# Nanobody design against a type-5 uracil-DNA glycosylase

The starting design is a 119-residue nanobody set against helices and a neighbouring strand of a type-5 uracil-DNA glycosylase from Chloroflexota. Every structure and binding outcome here comes from computation rather than experiment.

Target sequence: MEDLSTMNINTLNETIISCRKCERLVAWREAIAVRKTRAYRTWEYWGKPVPGFGDINGRVLVLGLAPGAHGSNRTGRMFTGDGSGDFLFPALHRAGFANQAQSISMGDGLQVSDMFITAVCRCAPPDNKPTKTEIENCMPYAMREIELMKNLQIVVTLGSIAHSEAIRYFGRIYAGQSIAKFKHNGLTQLADPPLTILSSYHPSRQNTQTGRLTVSMFDEIWQTVNLYLKK

Starting nanobody: EVQLVESGGGLVQPGGSLRLSCAASGRTSSMTVAGWFRQAPGQEREFVALITSDGTTTDYSDSAKGRFTISRDNAKNTVYLQMNSLKPEDTGVYFCAAPPEDDVDETYWGQGTQVTVSS

Numbering runs sequentially along each chain, not by an antibody scheme. The binder's CDR1 meets the target helix bearing Glu220, Gln223 and Leu227, while its framework residues Phe37 and Phe47 cover the target's Leu227 and Tyr228. CDR2 reaches the target strand around Leu187, and CDR3 spans from the target's Arg94 to Lys231.

Variant 1. What does T107V do to affinity for the target? Prediction: It raises it. In CDR3, Thr107 hydrogen-bonds to the backbone of target Lys231. Valine gives up that bonding and rests against the target's Asn226, Leu227 and Lys231. A methyl in place of a hydroxyl probably suits this partly nonpolar patch. The variant becomes the current lead.

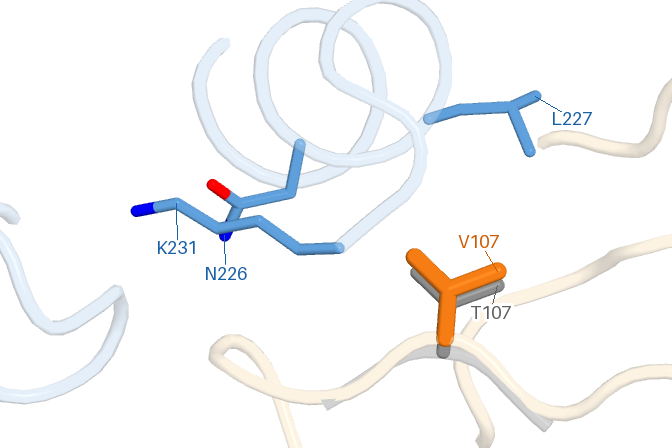
T107V beside target Asn226, Leu227 and Lys231, with the old side chain gray, the new one orange and target residues blue. Throughout, dashed lines are the polar contacts of just the one model drawn; the text follows the consensus of the predictions, so the two can differ.

Variant 2. How does D59H change binding to the target? Prediction: It erodes binding. Asp59 in CDR2 hydrogen-bonds to target Gln189 and Tyr228, whereas histidine lies against target Leu187. The binder's Thr57 loses contact with that leucine, and its Phe47 gains contact with target Gln189. The new packing apparently fails to repay the lost bonds, and Asp59 stays.

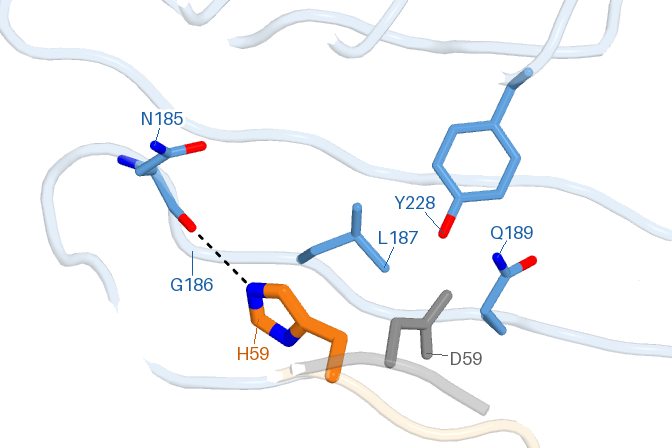
D59H with target Leu187, Gln189 and Tyr228.

Variant 3. Is complex formation favoured or disfavoured by V33N? Prediction: Strongly disfavoured. Val33 in CDR1 sits against target Gln223, Thr224 and Leu227. With asparagine, no reliable binding arrangement emerges, so there are no new contacts to inspect. A polar amide may be a poor substitute for hydrocarbon on this helix face. The current lead stands.

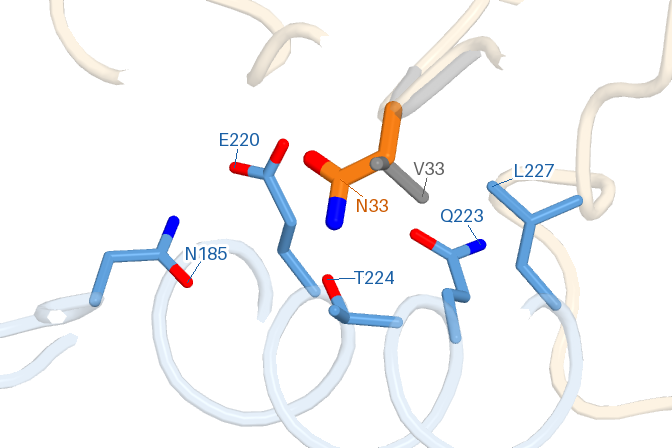
V33N overlaid on the earlier design's pose, near target Gln223, Thr224 and Leu227.

Variant 4. Is T56S harmful or helpful to the complex? Prediction: Neither; it is roughly neutral. Threonine and serine at this CDR2 position both merely graze target Lys183, so the missing methyl probably has little to do at the interface. Thr56 is retained.

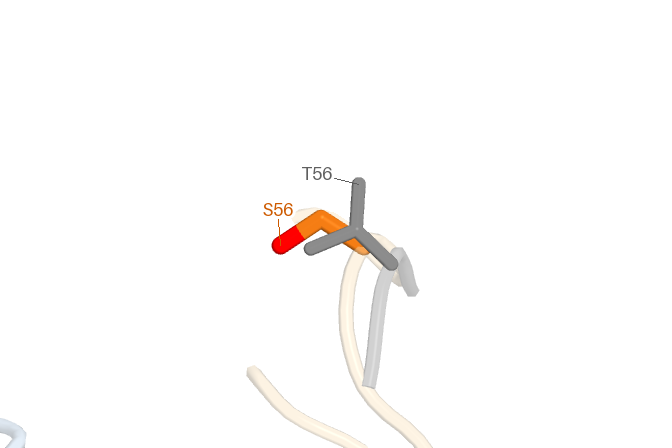
T56S, with no target residue near enough to be drawn.

Variant 5. How does the binder with D105S compare with the current lead? Prediction: It probably outperforms it by a wide margin. Either residue at this CDR3 position makes a backbone-to-backbone hydrogen bond with target Arg94 and touches Ala95. Next door, binder Val104 gains contact with target Trp222. A smaller, uncharged side chain may let the loop settle better, although the contacts at 105 do not themselves explain the gain. Ser105 is carried forward.

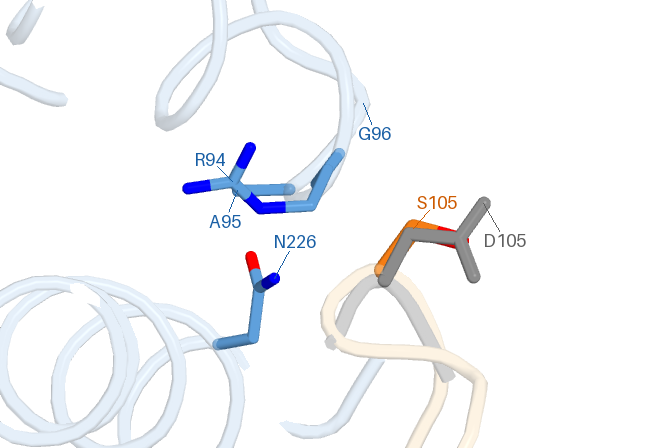
D105S with target Arg94, Ala95, Gly96 and Asn226.

Variant 6. What does T32N+D59A+S105T do to affinity? Prediction: It lowers it sharply. In CDR1, Asn32 preserves threonine's hydrogen bond to target Gln223 and adds contact with Glu220. Binder Ala59 touches target Leu187, Gln189 and Tyr228 but cannot make aspartate's side-chain bonds. Binder Thr105 only brushes target Arg94, losing the backbone bond, and Val104 of the binder parts from target Trp222. No single replacement can be blamed, and none is kept.

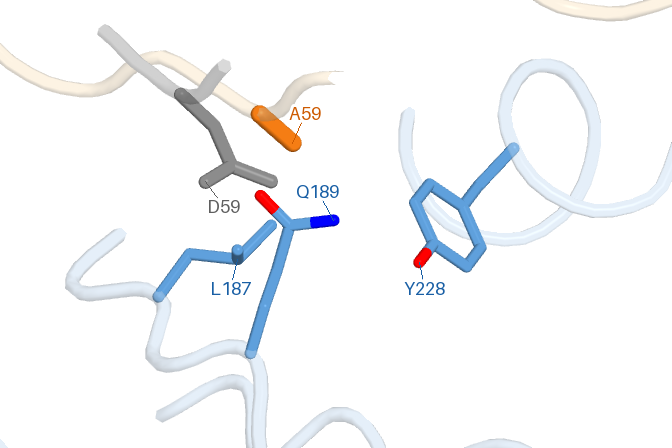
D59A with target Leu187, Gln189 and Tyr228.

Variant 7. How does D59Q change binding? Prediction: It erodes binding severely. Glutamine contacts target Leu187 and bonds to its backbone, abandoning aspartate's bonds to target Gln189 and Tyr228. The binder's Arg45 and Thr57 also lose hydrogen bonds to target Lys230 and Lys183 respectively, though its Ser105 gains one to that same Lys230. The longer polar side chain seems to shift the wider interface. The current lead is unchanged.

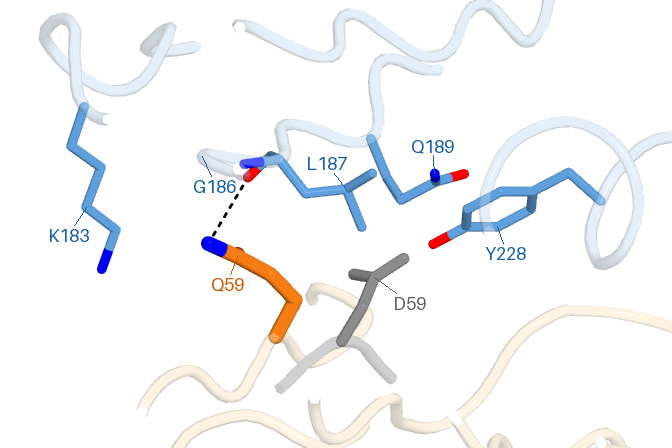
D59Q with target Lys183, Leu187, Gln189 and Tyr228.

Variant 8. Is complex formation favoured or disfavoured by V33P+D59I+E106K? Prediction: Favoured. Binder Pro33 rests on target Glu220 and Gln223, without valine's backbone bond to the former or its contact with target Leu227. Binder Ile59 exchanges aspartate's hydrogen bonds for packing along target Leu187, Thr188 and Gln189. Neither glutamate nor lysine at CDR3 position 106 holds a lasting contact. Elsewhere, binder Asp62 reaches target Ala191, while binder Thr32 loses its bond to target Gln223. Branched hydrocarbon along the strand may make up for the lost polar bonds, but the credit cannot be divided. All three replacements enter the current lead.

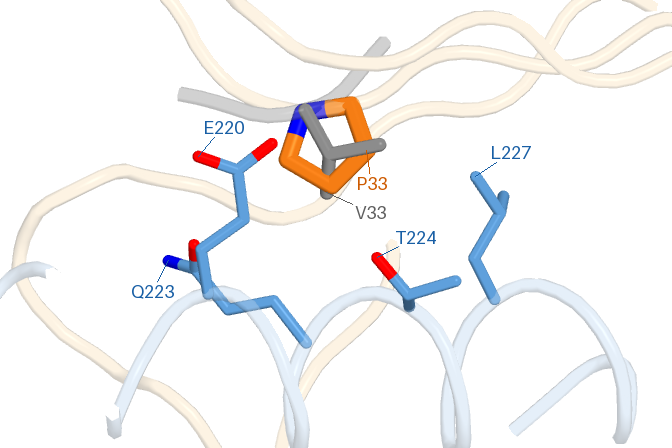
V33P with target Glu220, Gln223, Thr224 and Leu227.

Variant 9. Is G35A+P99H+S105G harmful or helpful to the complex? Prediction: Very harmful. Gly35 in CDR1 skims target Leu227, while alanine makes no persistent contact. In CDR3, His99 keeps proline's contact with target Gln223, bonds to its backbone and reaches Leu227. Binder Gly105 retains the bond to target Arg94 but loses Ala95. The binder's Phe37, Ile59 and Asp62 lose target Leu227, Thr188 and Ala191 respectively. Histidine's bulk or glycine's flexibility could contribute, but their effects are not separated. The variant is dropped.

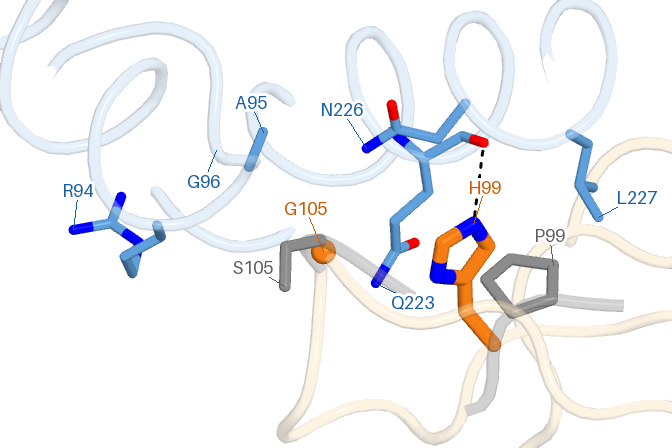
S105G and P99H with target Arg94, Ala95, Gln223 and Leu227.

Variant 10. How does the binder with P33I+L50A+P100H compare with the current lead? Prediction: It probably underperforms it by a wide margin. In the lead, Pro33 touches target Glu220 and Gln223, Leu50 in CDR2 covers target Thr224 and Leu227, and the backbone of Pro100 in CDR3 bonds to target Gln223. The variant cannot be placed on the target with confidence. Removing prolines may loosen the loops, and alanine may leave a gap, but the cause is unresolved. None is adopted.

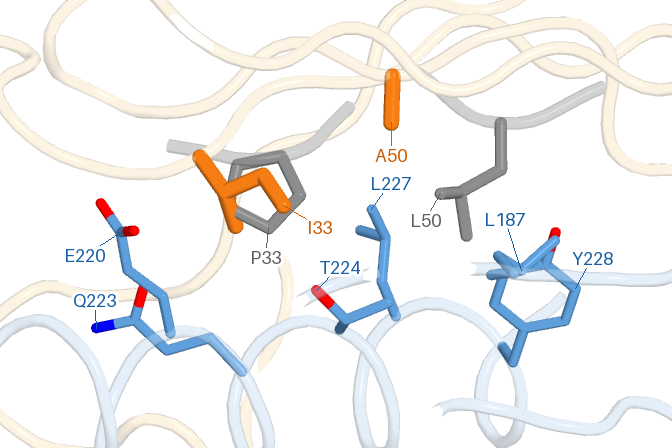
P33I and L50A with target Glu220, Gln223, Thr224 and Leu227.

Variant 11. What does G35R do to affinity? Prediction: It lowers it greatly. Binder Gly35 lies just within reach of target Leu227, and the arginine variant finds no dependable docking position. There is probably too little room for a long, charged side chain against this nonpolar surface. Glycine remains.

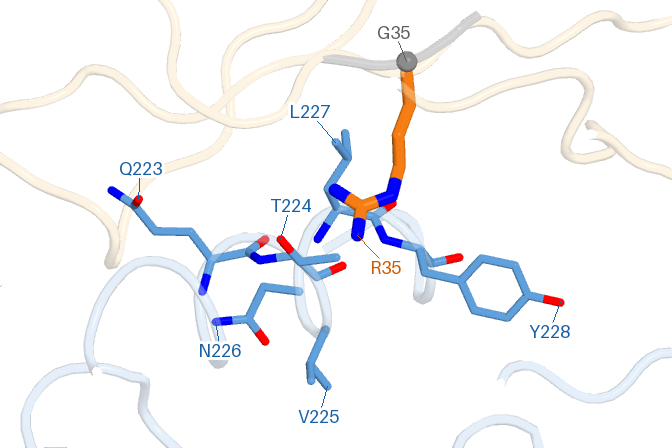
G35R overlaid on the earlier design's pose, with target residues Gln223 through Tyr228.

Variant 12. How does T57W change binding? Prediction: It leaves binding about as it is. Thr57 in CDR2 hydrogen-bonds to target Lys183 and touches Leu187. Tryptophan loses the bond but spreads over target Ala180, Lys183, Gly186 and Leu187. The broader packing may simply offset the lost bond. The current lead keeps threonine.

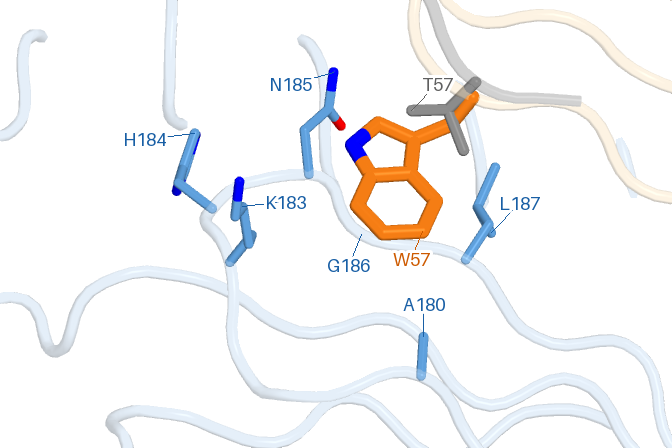
T57W with target Ala180, Lys183, Gly186 and Leu187.

Variant 13. Is complex formation favoured or disfavoured by P99R? Prediction: Strongly disfavoured. Binder Pro99 simply leans on target Gln223. Arginine bonds to that residue and to the backbone of target Lys231, and also touches Asn226 and Leu227. However, binder Thr57 loses its bond to target Lys183, and the binder's Ile59 and Asp62 lose target Thr188 and Ala191. Those last losses also accompany His99 in variant 9, suggesting that bulk here levers the binder away from the strand. Proline stays.

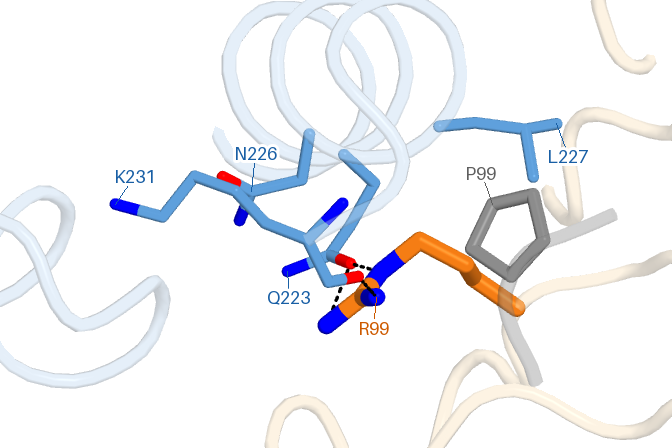
P99R with target Gln223, Asn226, Leu227 and Lys231.

Variant 14. Is T32F+L50Y+P100I harmful or helpful to the complex? Prediction: Very harmful. In the lead, Thr32 grazes target Gln223, Leu50 fits against target Thr224 and Leu227, and Pro100 bonds through its backbone to target Gln223. The variant yields no trustworthy complex. Aromatic rings might crowd the helix, or losing proline might reshape CDR3, but there are no contacts to decide the matter. The variant is set aside.

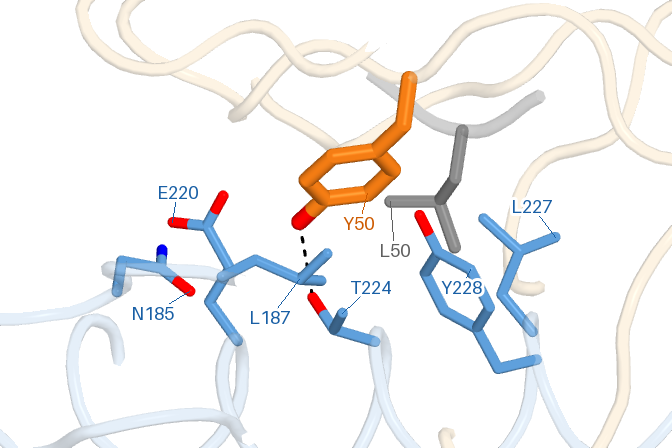
L50Y with target Leu187, Thr224, Leu227 and Tyr228.

The best design overall is variant 8, which carries V33P+D59I+D105S+E106K+T107V. It is predicted to bind far better than the start, with a confidently modelled interface.

Final nanobody: EVQLVESGGGLVQPGGSLRLSCAASGRTSSMTPAGWFRQAPGQEREFVALITSDGTTTIYSDSAKGRFTISRDNAKNTVYLQMNSLKPEDTGVYFCAAPPEDDVSKVYWGQGTQVTVSS

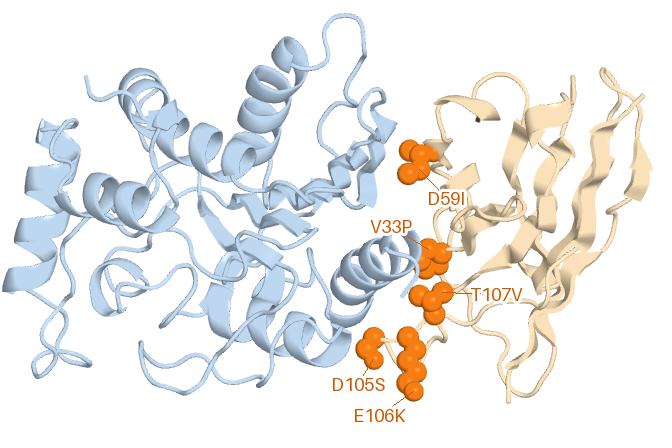
The whole final complex, with the target pale blue, the binder pale orange and side chains that differ from the start as orange spheres.

The predictions favour a binder that covers the target helix from Glu220 to Tyr228 while staying close to the strand at Leu187 to Gln189. Largely nonpolar binder residues do this work: Pro33, Phe37, Phe47, Leu50, Ile59, Pro99, Val104 and Val107, supported by hydrogen bonding from binder Ser53 to target Glu220. The clearest individual preferences are for nonpolar valine at binder position 107 and small, neutral serine at 105, with its backbone bonded to target Arg94. Binder position 59 works with hydrogen-bonding aspartate or, alongside Pro33 and Lys106, with isoleucine. Positions 56 and 57 tolerate serine and tryptophan respectively, without gain.

On the binder, the predictions argue against asparagine at 33, histidine or glutamine at 59, and arginine at 35 or 99. They also support keeping Leu50 and Pro100, though these are replaced only in combinations. Extra contacts at one position do not ensure better predicted binding, particularly when contacts elsewhere are lost.